# Side-chain variation in a minibinder directed against TsaE

The target was the tRNA threonylcarbamoyladenosine biosynthesis protein TsaE, from the FCB group of bacteria, and the binder was a helical protein of 94 residues.

Target sequence: MSNRTITRVSSSPDQTHGFGRDLAAQIEPGDCVALTGDLGSGKTCFVQGVCAGLNVTDYVTSPTFVIVNEYEGVSPDGKQMPVYHFDLYRLGSPDELYEIGCDDLFYGEGVCLIEWADLGGDLIPDHAIDVHFVHVGEMVRNLTIES

Starting binder sequence: QRRRRSSSEYEGLSLEQLQSHVTRVLSRIREFVEANYNVSARERRLYLQMRIAFERNIEDREYLREFLEYLDNDLEGDLGRIAEATVDEILAER

In silico complex, binder last:
Amino acid sequence: MSNRTITRVSSSPDQTHGFGRDLAAQIEPGDCVALTGDLGSGKTCFVQGVCAGLNVTDYVTSPTFVIVNEYEGVSPDGKQMPVYHFDLYRLGSPDELYEIGCDDLFYGEGVCLIEWADLGGDLIPDHAIDVHFVHVGEMVRNLTIES
Amino acid sequence: QRRRRSSSEYEGLSLEQLQSHVTRVLSRIREFVEANYNVSARERRLYLQMRIAFERNIEDREYLREFLEYLDNDLEGDLGRIAEATVDEILAER
């Protein structure tokens, strides 16, 4: 087991999407991906890339009127599994996440992709893959992936 | 078959009307979820989330207008059919 840090530089939405697709190849059922970074930093675009890599055929958008959108995807080893796309931007408190039974999703057999994960507090699993987005130019983003 | 109602259909609604309309839609969904023991965990979770979102944004007119539009047009499955039918009734009463 190793603690790994990988840095990527994206200069376009297509590159950010591609980095998401690259991560999908390493994802296993039960994994969580915790995404942090400011508005417009590419989190949703990255999520769309991960979902594409997991063969989610739905139109993937950030949830607005719910906390989590649920999709069906396929793991790299060919197993069907749920894919959960959380957006915690409008979360009033971590208690709301607990109320919907987030533990069943975070510690279950699906994949959780969590935007604004820092707002989830202690409920975000310690084993989550952290992806942090930083604006470093008008179209340029640094992504730091810690697994 | 998804019909999509024009956003203008919701623009003239007051905060109080929007609160009442979303409450009515969510109440019909709650009745379905509570009455049917075959309701999936996913559907139950979806109802809970929508209720939380409504309660947190109950004083935000623009959010509720968009929320009603979401309930009317974008919700899938049985919950979507219930929401769509309820909004049809609401707008027909005007």
């Amino acid at each position: 087991m190793s603690n790994r840090t990988i840095t990527r530089v994206s200069s376009s939405p297509d590159q950010t999407h591609g980095f998401g697709r690259d991560l999908a190849a390493q994802i296993e059922p039960g994994d969580c991906v915790a995404l942090t970074g400011d508005l417009g930093s590419g989190k949703t675009c990255f999520v769309q890339g991960v979902c594409a890599g997991l063969n989610v055929t739905d139109y993937v958008t950030s949830p607005t009127f719910v906390i989590v959108n649920e999709y069906e995807g396929v793991s790299p080893d060919g197993k069907q599994m749920p894919v959960y796309h959380f957006d915690l931007y409008r979360l009033g408190s971590p208690d709301e996440l607990y109320e919907i039974g987030c533990d069943d999703l975070f510690y279950g057999e699906g994949v959780c992709l969590i935007e604004w994960a820092d707002l989830g507090g202690d409920l975000i699993p310690d084993h989550a893959i952290d992806v942090h987005f930083v604006h470093v130019g008008e179209m340029v983003r640094n992504l730091t992936i810690e697994s | 078959q998804r019909r999509r109602r024009s956003s203008s259909e919701y623009e003239g609604l007051s905060l109080e009307q929007l609160q009442s309309h979303v409450t009515r839609v969510l109440s019909r969904i709650r009745e379905f979820v509570e009455a049917n023991y075959n309701v999936s965990a996913r559907e139950r979770r979806l109802y809970l989330q929508m209720r939380i979102a409504f309660e947190r944004n109950i004083e935000d007119r623009e959010y509720l207008r968009e929320f009603l539009e979401y309930l009317d047009n974008d919700l899938e499955g049985d919950l979507g059919r219930i929401a769509e039918a309820t909004v049809d009734e609401i707008l027909a009463e005007r």

All structures and binding effects described here were predicted by computation, and none was measured.

The site on the target comprised two loops (Thr64 to Ile67 and Arg90 to Gly92), the strand residues Val68, Glu70 and Tyr84, and the helical residues Glu96, Glu99, Ile100 and Leu105. Helix 3 of the binder crossed this partly acidic, partly hydrophobic surface, while helix 4 gathered around target Phe65. Each round altered the best design then available, termed the reference.

## 1. R51Y

Relative to the starting reference, R51Y was predicted to disfavor complex formation. Binder Arg51, on helix 3, had formed a salt bridge with target Glu99, whereas the neutral tyrosine found no lasting partner. Loss of the charge pair was the likely cause.

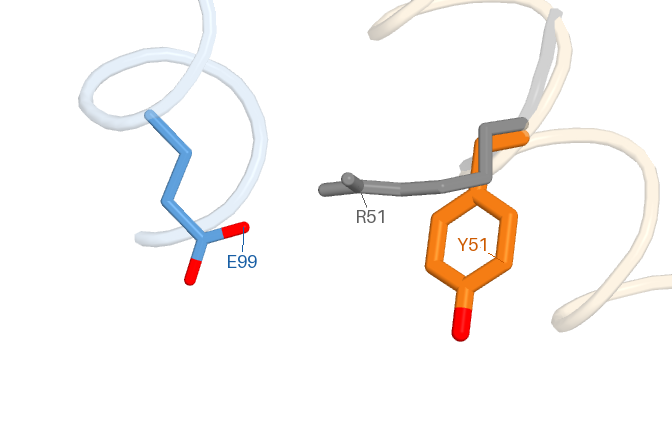
R51Y beside target Glu99, with the old side chain in gray, the new in orange and the target in blue. Each close-up shows one of several predicted models, with close polar atoms joined by dashes; only those that persist from model to model count as bonds in the text.

## 2. I52Y

The affinity of the I52Y variant was estimated to be close to that of the reference, which was retained. Binder Ile52, on helix 3, had rested against target Glu96 and Glu99. Tyrosine still touched Glu96 and hydrogen-bonded to Glu99, but binder Arg51 lost its salt bridge and binder Arg56 its contact with target Gly92. These effects may have cancelled.

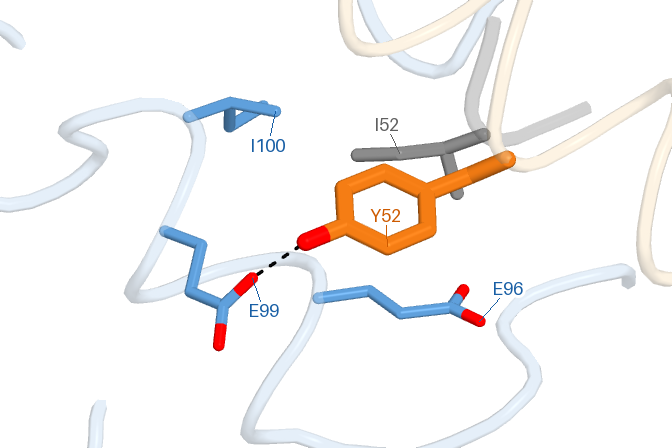
I52Y with target Glu96, Glu99 and Ile100.

## 3. Q49N

Q49N seemed to hurt predicted binding. Binder Gln49, on helix 3, had lain against target Val66 and Ile100 while hydrogen-bonding to the backbone of Ile67 and Val68. The variant could not be placed reliably on the target. Asparagine, one methylene shorter, perhaps held its amide too far from that backbone.

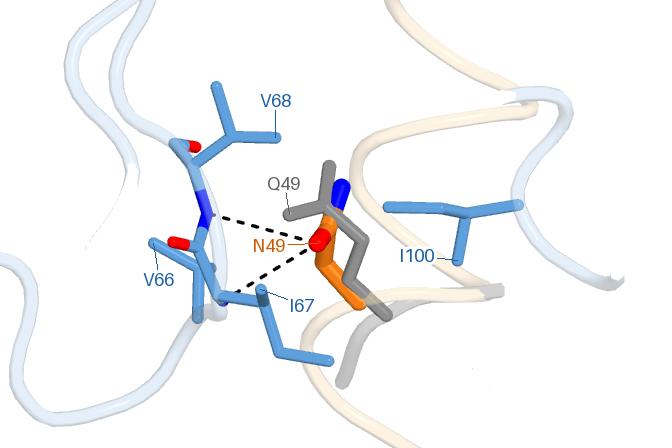
Q49N with target Val66, Ile67, Val68 and Ile100.

## 4. E66G

The E66G change greatly increased the binder's computed affinity and was carried forward. Binder Glu66, on helix 4, had pressed against target Phe65, which glycine only grazed, and a hydrogen bond appeared between binder Asn57 and target Arg90. Removing a carboxylate from beside an aromatic ring may have spared the cost of stripping away its water.

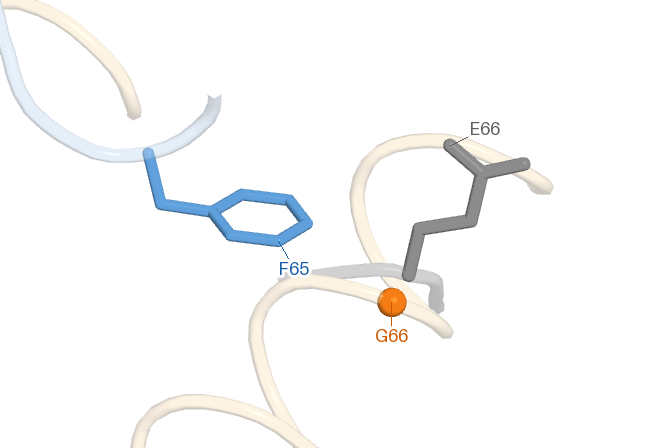
E66G beside target Phe65.

## 5. T23S

T23S brought no predicted advance or setback and was not kept. Neither threonine nor serine at this helix 2 position made sustained contact with the target.

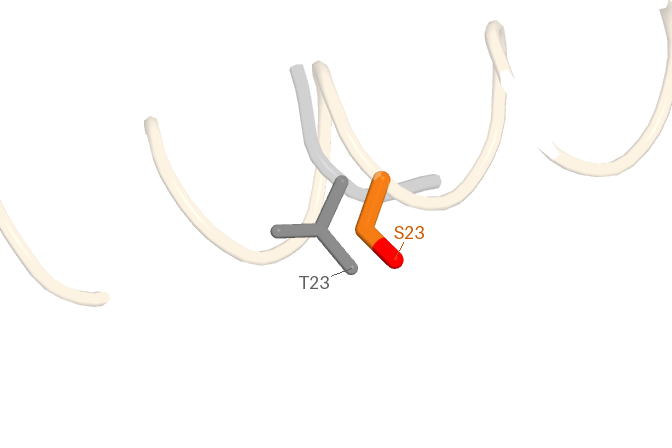
T23S, with no target residue near enough to draw.

## 6. R56K

Relative to the reference, R56K was predicted to make a poorer binder. Binder Arg56, on helix 3, had touched target Gly92 and paired with Glu96. Lysine preserved the salt bridge, lay against Glu96 and hydrogen-bonded to the backbone of target Arg90. However, the Gly92 contact and the bridge from binder Arg51 to target Glu99 disappeared, which may have outweighed the gains.

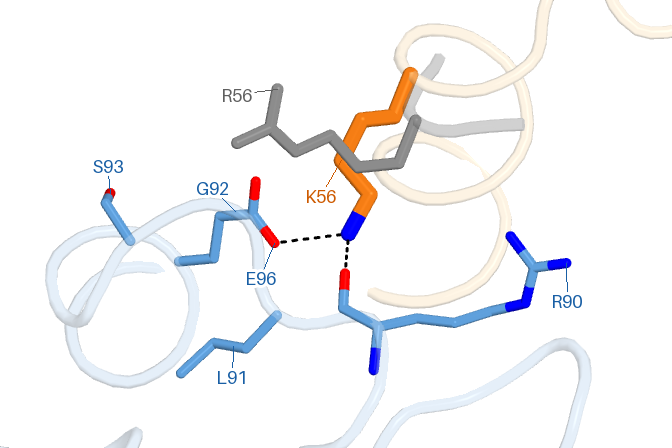
R56K with target Arg90, Gly92 and Glu96.

## 7. M50L

M50L was predicted to favor complex formation and joined E66G in the reference. Binder Met50, on helix 3, had only brushed target Phe65 and Val66, and leucine brushed Val66 alone. Binder Arg42 gained a hydrogen bond to the backbone of target Glu70, and binder Arg56 settled against target Glu96. Meanwhile, binder Asn57 and Tyr63 released target Arg90, and Tyr63 also lost its bond to the backbone of target Thr64. This mixed exchange did not clearly explain the improvement.

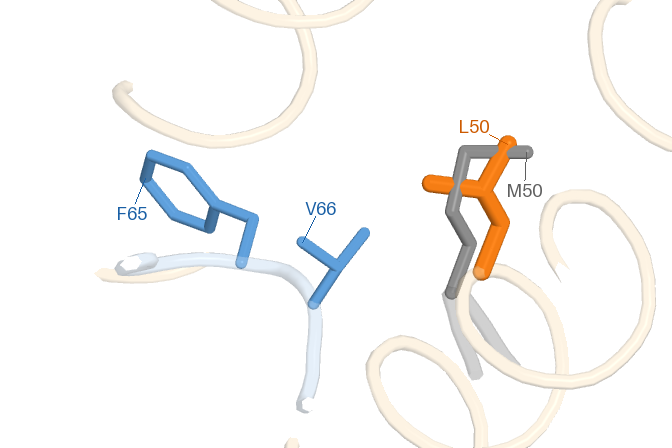
M50L near target Phe65 and Val66.

## 8. R45Y

The estimated affinity of R45Y fell far below that of the reference. Binder Arg45, on helix 3, had formed a salt bridge with target Glu70 and leaned on Leu105. No dependable arrangement of the complex emerged with tyrosine, suggesting that a rigid, neutral ring could not replace a flexible cation there.

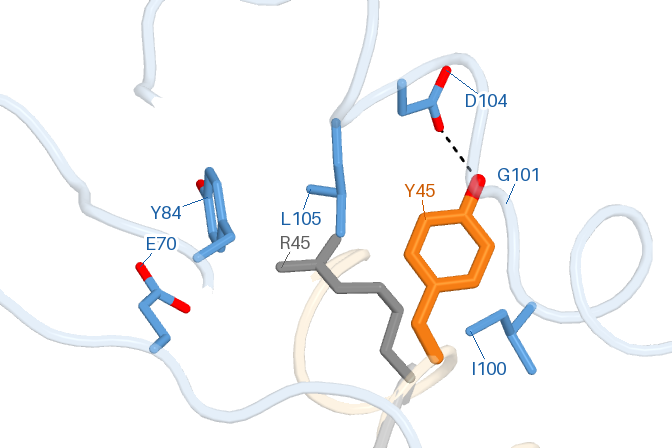
R45Y with target Glu70, Tyr84, Ile100 and Leu105.

## 9. R42Q/Q49D

R42Q/Q49D seemed to hurt modelled binding severely. Binder Arg42, on helix 3, had held target Glu70 through packing, a salt bridge and a backbone hydrogen bond. Glutamine removed that positive charge, while aspartate at position 49 could not donate hydrogen bonds to the target backbone as Gln49 could. The binding geometry was uncertain, and the effects of the two changes could not be separated.

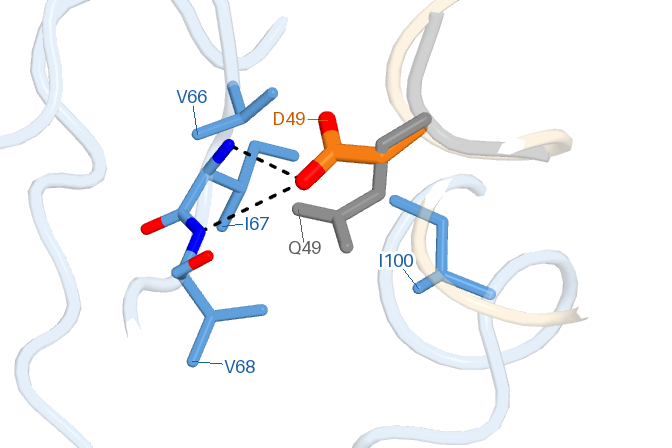
Q49D with target Val66, Ile67, Val68 and Ile100.

## 10. I52T

The I52T change sharply decreased computed affinity. Threonine touched target Glu96 as isoleucine had, and only the contact between binder Arg56 and target Gly92 was lost. A smaller, more polar side chain may have filled the space less well, although the contacts scarcely accounted for so large an effect.

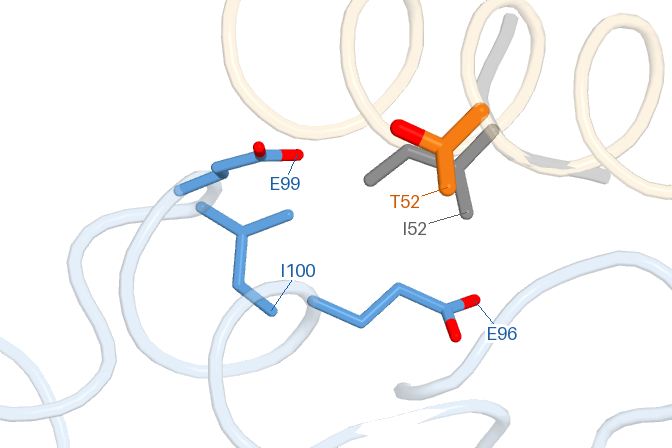
I52T with target Glu96, Glu99 and Ile100.

## 11. R56Q/Y63R

R56Q/Y63R was a predicted improvement on the reference, and both changes were adopted. Binder Gln56 exchanged the arginine's contacts with target Gly92 and Glu96, including the salt bridge, for hydrogen bonds to Glu96 and the backbone of Arg90. On helix 4, binder Arg63 kept the tyrosine's contact with target Phe65 and also lay against Arg90, despite their like charges. Binder Ala53 now met Phe65 as well. Closer fitting around both loops may have helped, but this round alone could credit neither change.

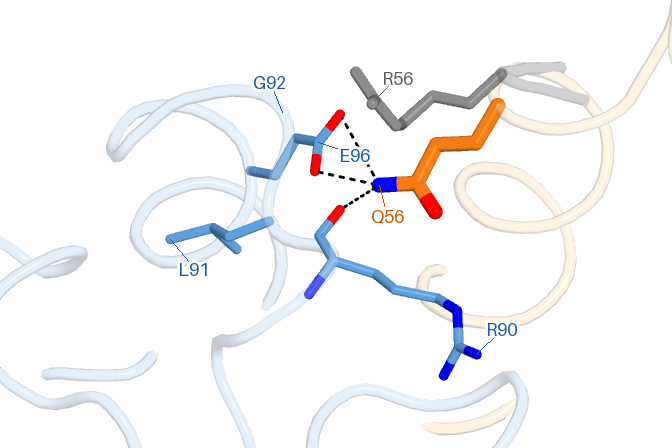
R56Q with target Arg90, Leu91, Gly92 and Glu96.

## 12. I52R/R63F

I52R/R63F was predicted to make a far poorer binder. Binder Arg52 kept the contact with target Glu96, added a salt bridge to it and reached Ile67. Binder Phe63 retained target Phe65 but lost Arg90, and binder Ala53 parted from Phe65. Either change could have been responsible, and the added charge pair did not rescue the design.

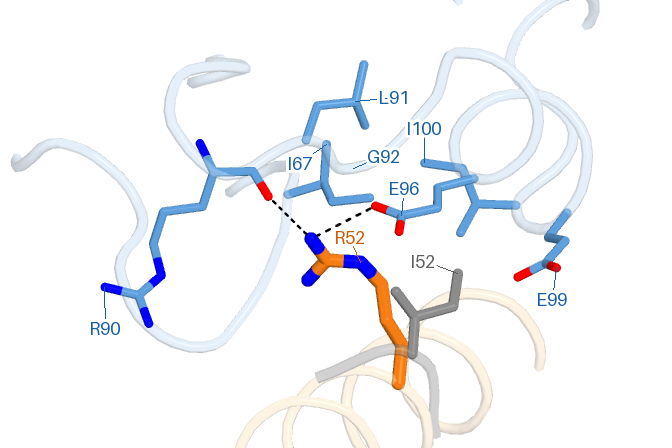
I52R with target Ile67, Arg90, Glu96 and Glu99.

## 13. A53L

In the model, A53L strongly disfavored complex formation. Binder Ala53, on helix 3, had touched only target Phe65, whereas leucine also reached Val66 and Ile67. Binder Gln49 shifted its packing from Val66 to Ile67, and binder Arg63 gained a hydrogen bond to the backbone of target Thr64. Despite these added contacts, the extra bulk probably disturbed the seating of the helix.

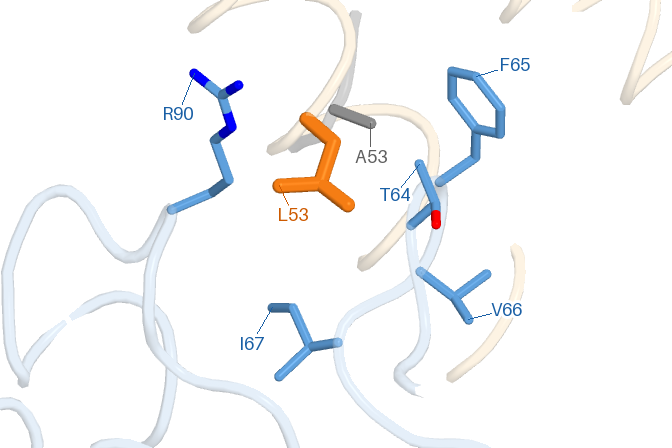
A53L with target Thr64, Phe65, Val66 and Ile67.

## 14. Q49W

The affinity of Q49W was estimated to be far lower than that of the reference. Binder Gln49 had bonded to the backbone of target Ile67 and Val68, but the variant yielded no trustworthy bound structure. The indole was probably too large for the space by target Val66 and Ile100, and unable to reproduce the amide's bonds.

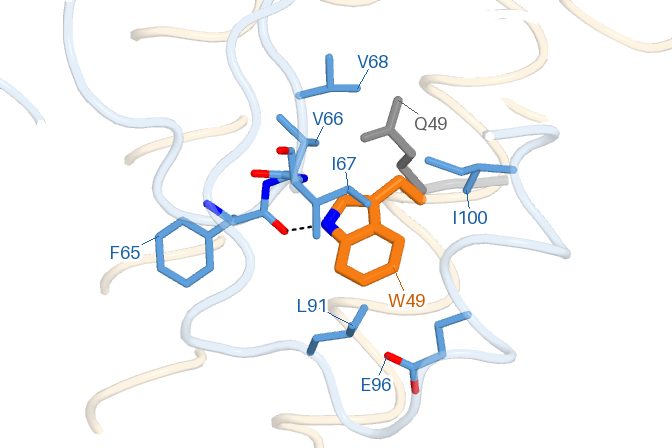
Q49W with target Val66, Ile67, Val68 and Ile100.

## 15. R63Y

R63Y seemed to weaken predicted binding. The restored binder tyrosine touched target Phe65 but not Arg90, and binder Ala53 lost its contact with Phe65. Because Gln56 remained, this reversion indicated that Arg63 itself contributed in that background, possibly by spanning the two loops.

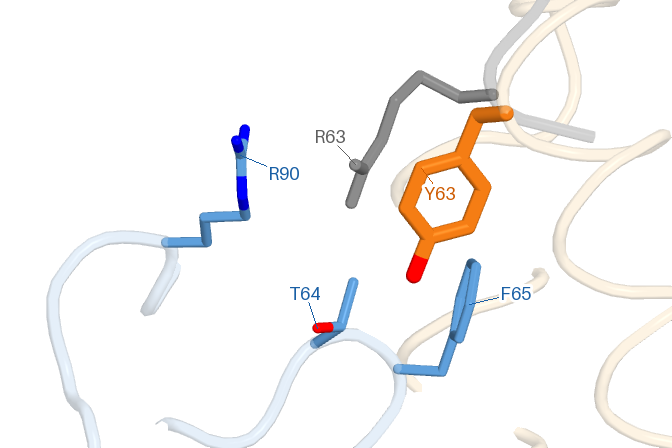
R63Y with target Thr64, Phe65 and Arg90.

## 16. E84A

The E84A change left computed affinity essentially unaltered and was not adopted. Neither side chain at this position on binder helix 5 engaged the target consistently.

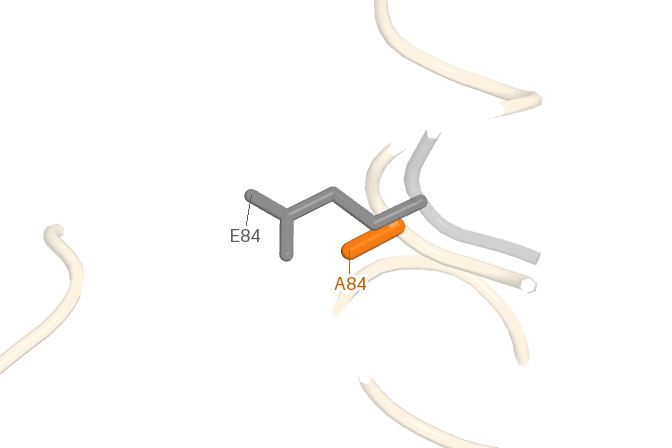
E84A, with no target residue within drawing range.

## 17. S7A

S7A was predicted to be about level with the reference, which therefore stood. On binder helix 1, both serine and alanine lacked a stable partner on the target.

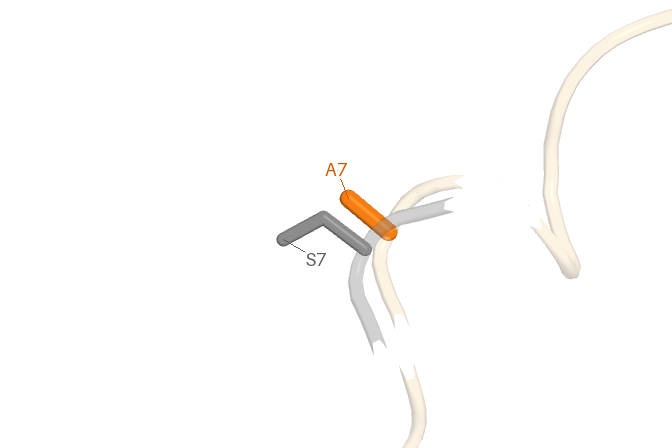
S7A, with no target residue close enough to show.

## The final design and the preferences of the site

The best design carried M50L/R56Q/Y63R/E66G. It was predicted to bind far better than the start, and its interface was modelled with confidence.

Final binder sequence: QRRRRSSSEYEGLSLEQLQSHVTRVLSRIREFVEANYNVSARERRLYLQLRIAFEQNIEDRERLRGFLEYLDNDLEGDLGRIAEATVDEILAER

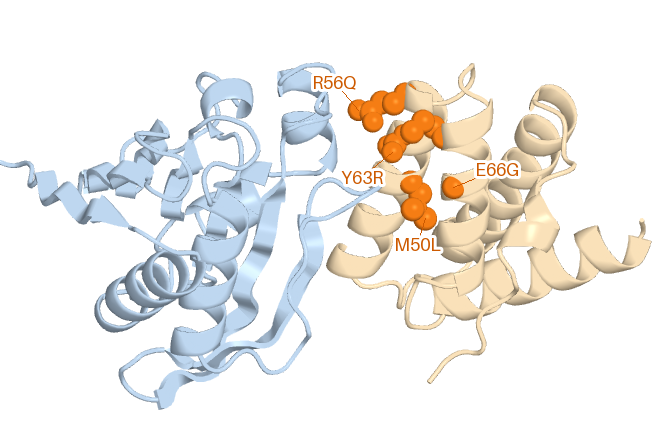
The final complex, with the target in pale blue, the binder in pale orange and the side chains that differ from the start as orange spheres.

The predictions favored an interface carried by binder helices 3 and 4. On helix 3, they favored glutamine at position 49, bonded to the backbone of target Ile67 and Val68, over shorter or bulkier residues. Arginines at 42 and 45 suited the region of target Glu70 and Leu105, although Arg42 was never varied alone, and binder Leu48 covered target Ile100. Arginine was preferred to tyrosine at 51. Position 52 accepted isoleucine or tyrosine but not threonine, and position 53 did much better with alanine than with leucine.

Around the loops, the predictions favored binder Gln56 together with Arg63, the former bonding to target Glu96 and Arg90 and the latter lying against Phe65 and Arg90. The unvaried binder aromatics Phe67 and Tyr70 completed the packing around Phe65, with glycine preferred to glutamate at 66 and leucine to methionine at 50. The predictions thus argued against an acid beside target Phe65, added bulk at binder positions 49 and 53, and the assumption that more contacts or another salt bridge must improve a design.